Interviewer: The target is a response regulator transcription factor from Chloroflexota, possibly just one domain: MRRRRDRDPVDQLSPREVDVLTALARGRANKEIDQDLSIGEETVKTHVSNILSKLHLANRTQAAIYGLQQRLVPLDDALE

The starting binder is a nanobody, numbered sequentially rather than by an antibody scheme: EVQLVESGGGLVQAGGSLRLSCVASGISLRNLILAWYRQPPGNERDWVATIFDKEANYADSVKGRFTVSRDNAKNTLYLQMNSLEPEDTATYYCWDLSNRIWGQGTLVTVSS

Predicted structure:
Amino acid sequence: MRRRRDRDPVDQLSPREVDVLTALARGRANKEIDQDLSIGEETVKTHVSNILSKLHLANRTQAAIYGLQQRLVPLDDALE
Amino acid sequence: EVQLVESGGGLVQAGGSLRLSCVASGISLRNLILAWYRQPPGNERDWVATIFDKEANYADSVKGRFTVSRDNAKNTLYLQMNSLEPEDTATYYCWDLSNRIWGQGTLVTVSS
């Protein structure tokens, strides 16, 4: 069997997308993510859409859950 | 040791149905984000469906024909495939996105 079938979906996220995913796991709204990353709310929406598409998730809540499961954010921080 | 094992593949005529199973051992499927992928002969692995809890989404090519589900008591992920087309011919893999674990695959061949 060839190794290409074992590709990790997280490896497909850009560094910026990982930053946005981390903020989603913290429960940040798009405006707060823009404030944290200085990229504009429209760009945040694009990154969220790309994360959902690349990970095949239905909504941002599932992305936030995924981020927590990958331990991008300690649970205590996520409950703020 | 965590393993995902697919079964239920086989040869089926176009218009037919199959149900695939993915049995997990060494880990509970509860609260995991789970998916089905498929790899057509000579092609890359394509996404088919994702499920978390009771919420699923599907690739456009399979919407209305395929249904993903799970039975936590049996620790099993299912894919019900109806109205099969020759283009559905592929090796089908289950994928645990939460823990980044692939199954070994089960071959589905749809004859015209």

Where does it sit?

Designer: Against helical target residues including Pro9, Val10, Gln62, Ile65, Tyr66, Gln69 and Gln70, and loop residues including Asp8, His56 and Leu57. Structures and outcomes here are all computed, with each effect judged from a predicted interface rather than measured. Each trial is compared with the template, the best design so far.

Interviewer: What does glutamine in place of the binder's Phe52, in CDR2, do?

Designer: Predicted affinity is essentially unchanged, so the template stays. The ring lies against the target's Gln62 and Ile65, while glutamine keeps only Gln62. Binder Leu97 gains contact with target Leu55, which may compensate.

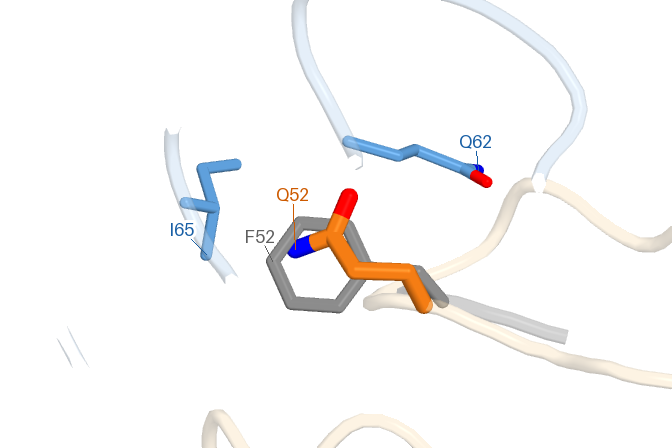
Glutamine replacing Phe52 near Gln62 and Ile65, with the old side chain gray, the new orange and target residues blue. Only one of the repeated predictions is pictured each time, with dashes for its possible hydrogen bonds; a bond that most other predictions lack is treated as absent in the text.

Interviewer: And threonine in place of Trp95 with asparagine in place of Leu97, in CDR3?

Designer: The pair is expected to reduce affinity. Position 95 loses the target's Pro9, position 97 trades contact with Tyr66 for a hydrogen bond to Gln69, and the pose shifts. That bond probably cannot repay the lost hydrophobic contact.

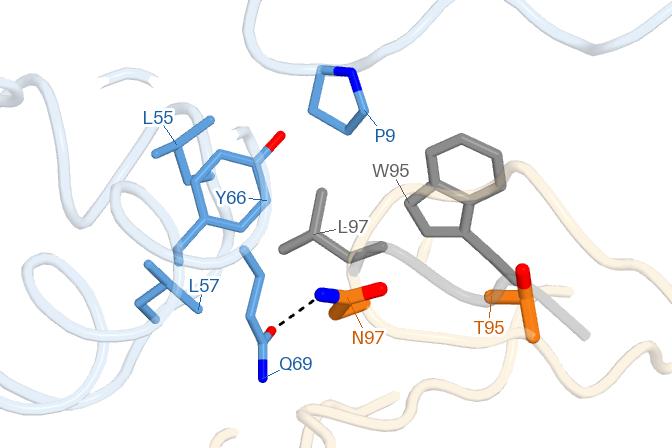
Thr95 and Asn97 near target Pro9, Tyr66 and Gln69.

Interviewer: Valine in place of Leu97, plus glutamine in place of Arg100, also in CDR3?

Designer: This is a poorer predicted binder. Valine still meets the target's Tyr66, but the pose moves, and glutamine gives up arginine's salt bridge to Asp8, contact with Val10 and hydrogen bond to Gln70. Those losses may explain it, though neither mutation is isolated.

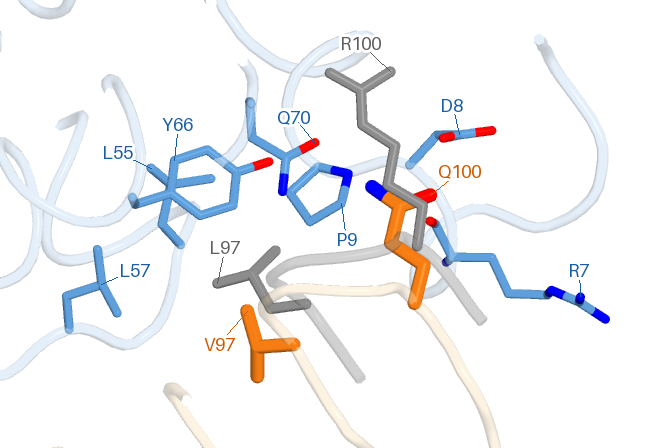
Val97 and Gln100 near target Asp8, Tyr66 and Gln70.

Interviewer: What about lysine in place of Thr50, in CDR2?

Designer: It is expected to reduce affinity sharply. Threonine hydrogen-bonds to the backbone of target His56, whereas lysine yields no reliable pose. A positive charge may be hard to bury there.

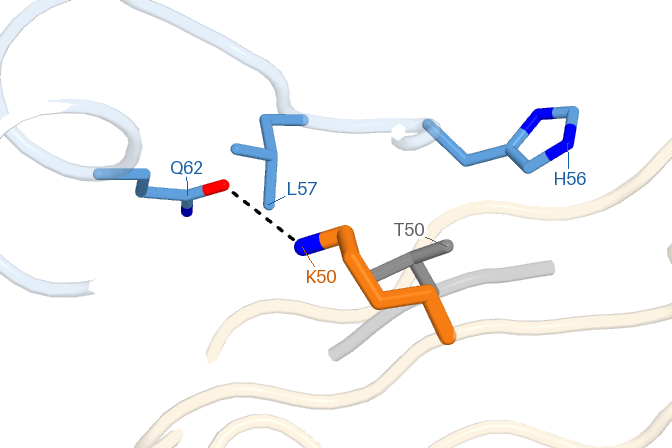
Lysine replacing Thr50 near target His56 and Leu57.

Interviewer: Serine in place of Phe52, with isoleucine in place of Leu97?

Designer: A much poorer predicted binder results. The original residues cover the target's Gln62, Ile65 and Tyr66, but this variant cannot be placed with confidence, and the two effects are inseparable.

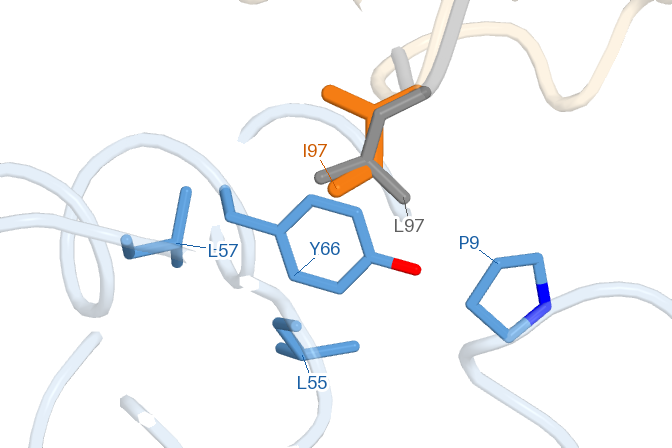
Isoleucine replacing Leu97 near target Leu55 and Tyr66.

Interviewer: Glutamine in place of both Thr50 and Trp95?

Designer: That is expected to enhance affinity, and it becomes the template. Gln50 rests against target His56 and hydrogen-bonds to the backbones of Leu55 and His56, which suits a long, neutral amide. Gln95 only grazes Asp8 and Pro9. Binder Asn57 and Trp102 gain hydrogen bonds to His56 and Asp8 respectively, while Arg100 loses its salt bridge. Neither mutation can take sole credit.

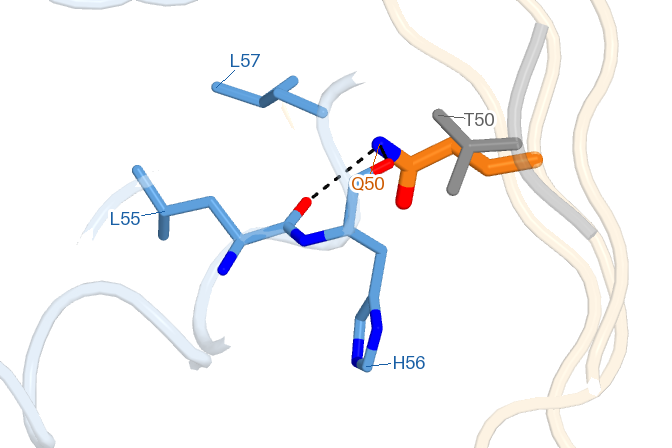
Glutamine replacing Thr50 near target Leu55 and His56.

Interviewer: Next is valine in place of Ile33, in CDR1.

Designer: It makes a poorer predicted binder. Isoleucine nestles against the target's Leu57 and Tyr66. Valine, one carbon smaller, hardly reaches them, which suggests a need for close hydrophobic fit.

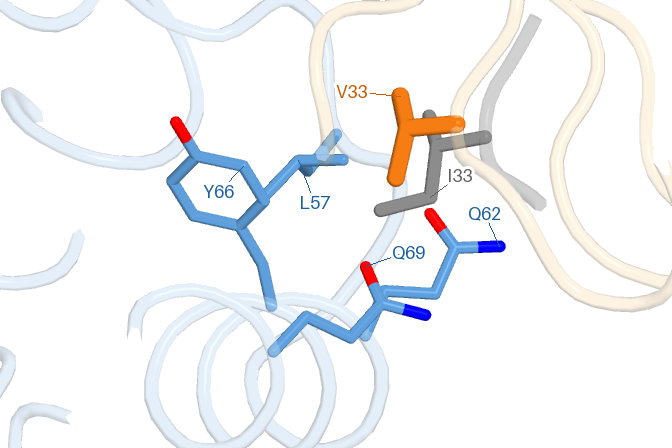
Valine replacing Ile33 near target Leu57 and Tyr66.

Interviewer: Histidine in place of CDR2's Glu55, with isoleucine in place of Leu97?

Designer: Together they are expected to reduce affinity greatly. In the template, Glu55 hydrogen-bonds to target Gln62, and Leu97 touches Pro9 and Tyr66. No dependable pose remains. Isoleucine at 97 again accompanies that result, so its branching near the backbone is a suspect.

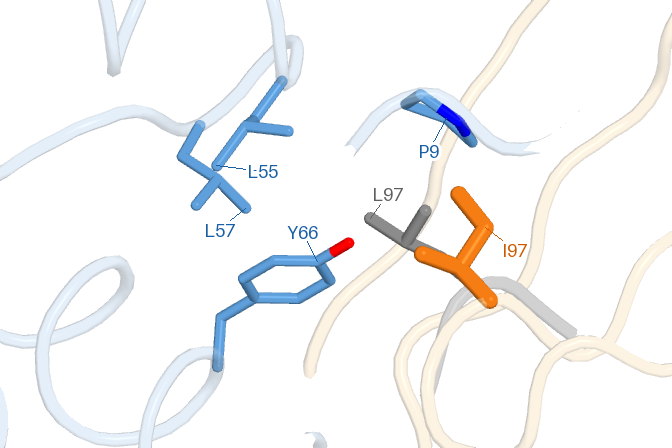
Isoleucine replacing Leu97 near target Pro9 and Tyr66.

Interviewer: Leucine in place of Ile33, and glutamate in place of Arg100?

Designer: The predicted binder is far poorer, with no trustworthy pose. Leucine reshapes the side chain facing target Leu57 and Tyr66, and glutamate puts negative charge where arginine meets Asp8. Repulsion is plausible, but either could be responsible.

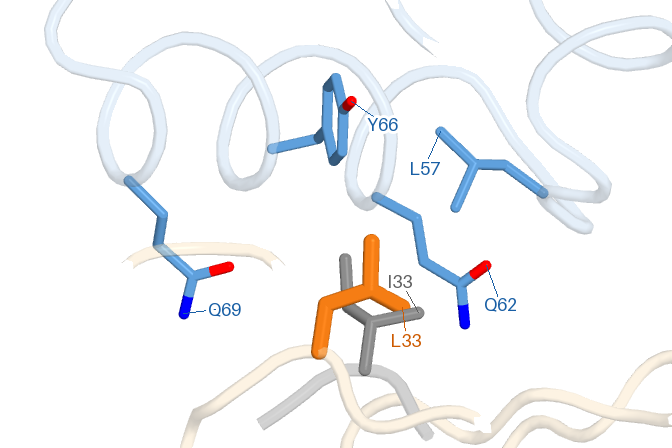
Leucine replacing Ile33 near target Leu57 and Tyr66.

Interviewer: How does phenylalanine in place of Leu97 fare?

Designer: It is expected to reduce affinity. The ring keeps the target's Pro9 and Tyr66, and binder Arg100 regains its salt bridge. However, Arg100 leaves Val10, and binder Glu55 and Trp102 lose their hydrogen bonds. The extra bulk may disturb the surrounding fit.

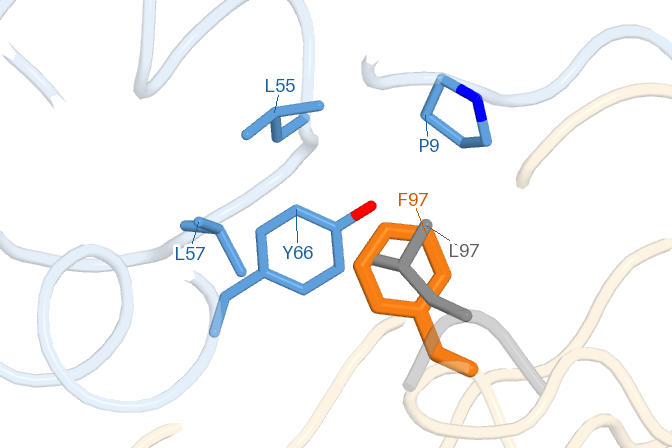
Phenylalanine replacing Leu97 near target Pro9 and Tyr66.

Interviewer: And phenylalanine in place of Gln95?

Designer: This better predicted binder becomes the template. Glutamine only brushes the target's Asp8 and Pro9, and phenylalanine has no consistent partner. Binder Glu55 gains target Ala58, but contacts with Asp8 and Pro9 disappear elsewhere, so the contacts do not explain the gain.

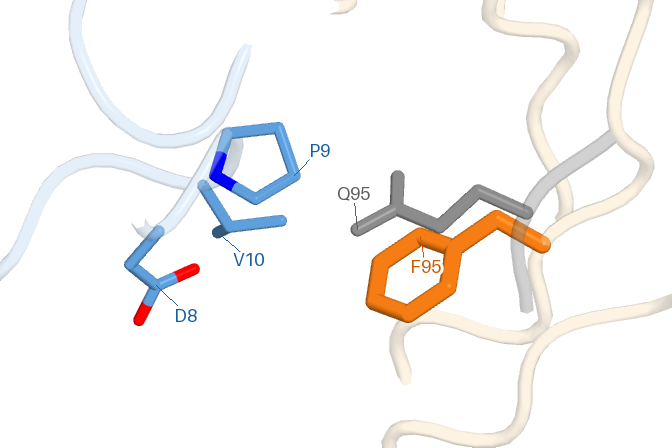
Phenylalanine replacing Gln95 near target Asp8 and Pro9.

Interviewer: Histidine in place of Glu55, with tryptophan in place of Arg100?

Designer: Expect these to reduce affinity markedly. Histidine loses contact with target Ala58 and the hydrogen bonds to Asn59 and Gln62. Tryptophan keeps Val10 and bonds to Asp8 instead of Tyr66, but lacks arginine's charge. Both may contribute.

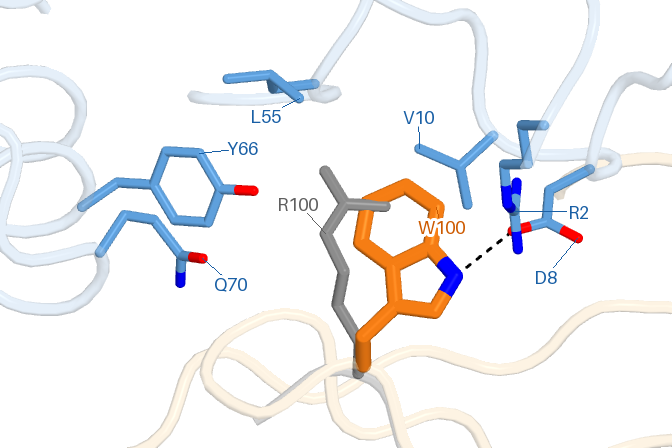
Tryptophan replacing Arg100 near target Asp8, Val10 and Tyr66.

Interviewer: Glutamate in place of Lys54, in CDR2?

Designer: Predicted affinity holds about level, and the template stays. Neither side chain engages the target consistently, which probably explains why reversing the charge matters so little.

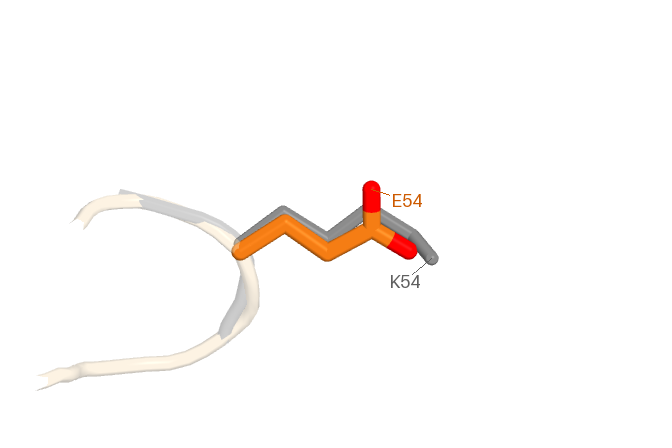
Glutamate replacing Lys54, with no target residue close enough to draw.

Interviewer: Tryptophan in place of both Phe52 and Arg100?

Designer: That gives a far poorer predicted binder. Trp52 adds target Leu57 to Gln62 and Ile65, Trp100 again swaps the Tyr66 bond for Asp8, and binder Glu55 loses Ala58 and Asn59. Trp100 is common to this drop and the earlier one, making it the likelier cause.

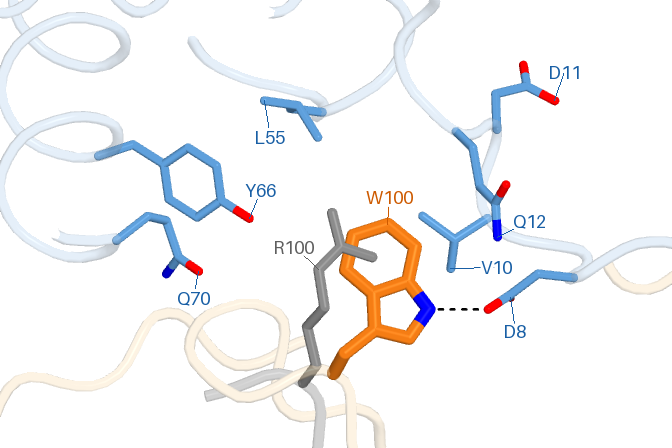
Tryptophan replacing Arg100 near target Asp8, Val10 and Asp11.

Interviewer: Tyrosine in place of Phe52?

Designer: No appreciable change in affinity is expected, so Phe52 stays. Both rings lie against the target's Gln62 and Ile65, and the hydroxyl finds no evident partner.

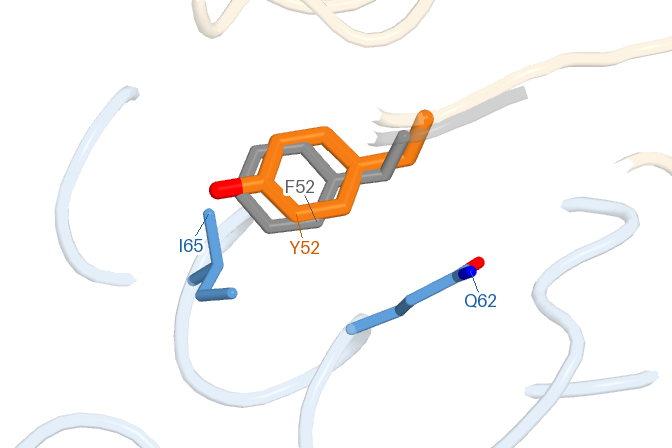
Tyrosine replacing Phe52 near target Gln62 and Ile65.

Interviewer: Methionine in place of Arg100?

Designer: It is expected to reduce affinity. Methionine touches target Asp8 but loses Val10 and the hydrogen bond to Tyr66. Length alone seems insufficient without arginine's charged, hydrogen-donating tip.

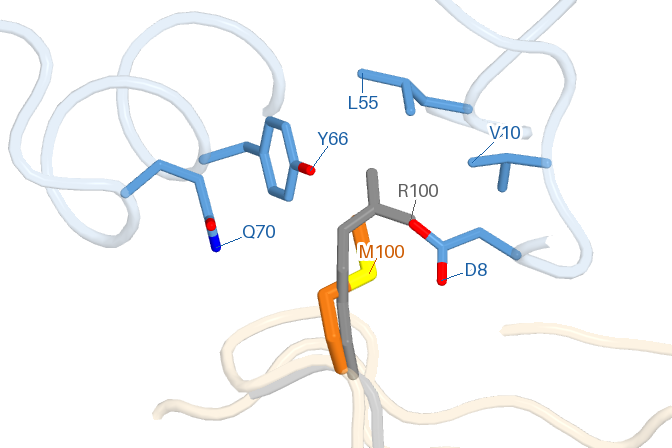
Methionine replacing Arg100 near target Asp8, Val10 and Tyr66.

Interviewer: Valine in place of Gln50?

Designer: The result is a poorer predicted binder. Valine still touches target His56, but its side chain cannot hydrogen-bond to the Leu55 and His56 backbones. This supports the idea that those bonds matter.

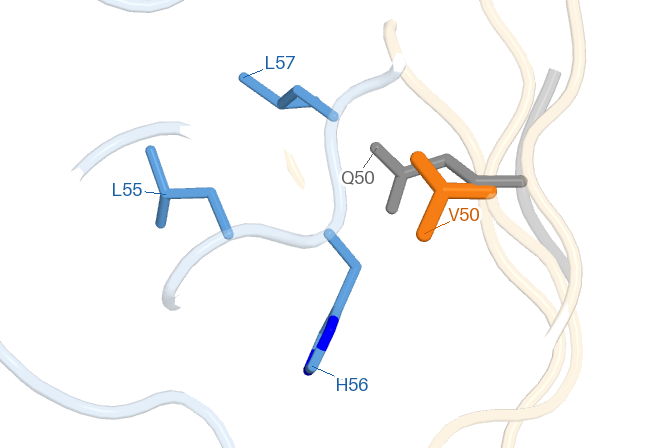
Valine replacing Gln50 near target Leu55 and His56.

Interviewer: Tryptophan in place of Phe52, with asparagine in place of CDR3's Ser98?

Designer: The combination is expected to enhance affinity and becomes the template. Trp52 extends beyond the target's Gln62 and Ile65 to Leu57 and Tyr66, while Asn98 preserves serine's hydrogen bonds to Gln69 and Gln70. The pose shifts: binder Leu97 gains Leu55 and a backbone bond to Tyr66, while binder Asn31 loses Gln69 and Ile33 loses Leu57. The broader ring may help, though its effect is not isolated.

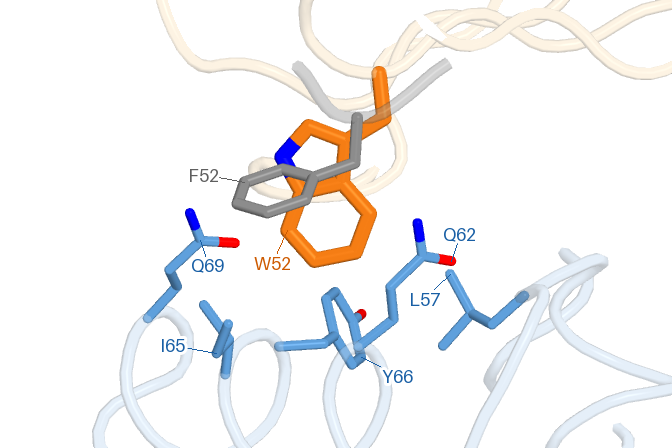
Tryptophan replacing Phe52 near target Leu57, Gln62, Ile65 and Tyr66.

Interviewer: Glutamine in place of Ile33?

Designer: It is expected to reduce affinity substantially. Glutamine still meets target Tyr66, but binder Trp52 loses Leu57 and Tyr66, and Trp102 loses a bond to the backbone of target Arg7. A polar group probably unsettles this hydrophobic cluster.

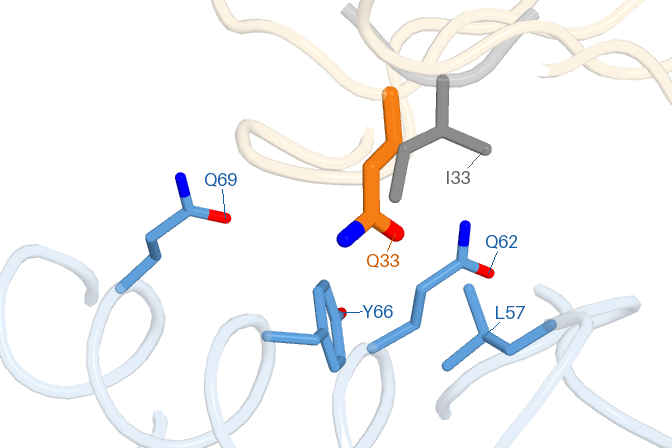
Glutamine replacing Ile33 near target Leu57 and Tyr66.

Interviewer: Which design is best overall?

Designer: The one carrying Gln50, Trp52, Phe95 and Asn98. It is a far better predicted binder than the start, with a moderately confident interface: EVQLVESGGGLVQAGGSLRLSCVASGISLRNLILAWYRQPPGNERDWVAQIWDKEANYADSVKGRFTVSRDNAKNTLYLQMNSLEPEDTATYYCFDLNNRIWGQGTLVTVSS

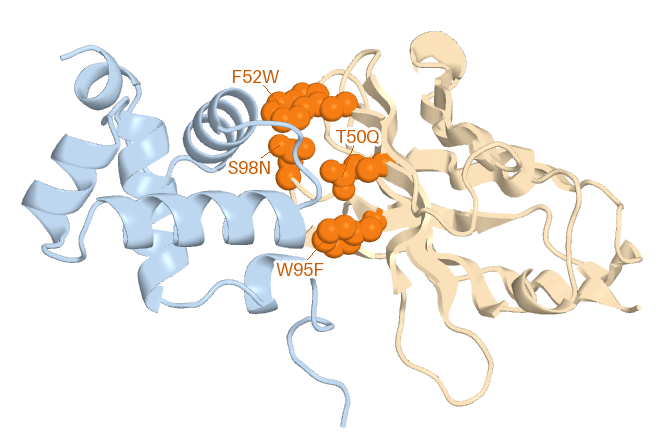
The final complex, with the target pale blue, the binder pale orange and changed side chains as orange spheres.

Interviewer: What does this target want from a binder?

Designer: The predictions favor hydrophobic cover around the target's Tyr66, supplied by binder Ile33, Leu97 and Trp52. Position 52 tolerates some variety, whereas 33 and 97 appear particular about shape. Phenylalanine is preferred to glutamine at 95, ending up beside target Asp8 and Pro9.

They also favor polar partners around that patch: binder Gln50 for the target's Leu55 and His56 backbones, Glu55 for Gln62, serine or asparagine at 98 for Gln69 and Gln70, and Arg100, which finally forms salt bridges with Asp8 and Asp11.

They argue against valine or glutamine at 33, lysine or valine at 50, phenylalanine at 97, and giving up Arg100. Isoleucine at 97 and histidine at 55 also look risky, though they appear only alongside other mutations.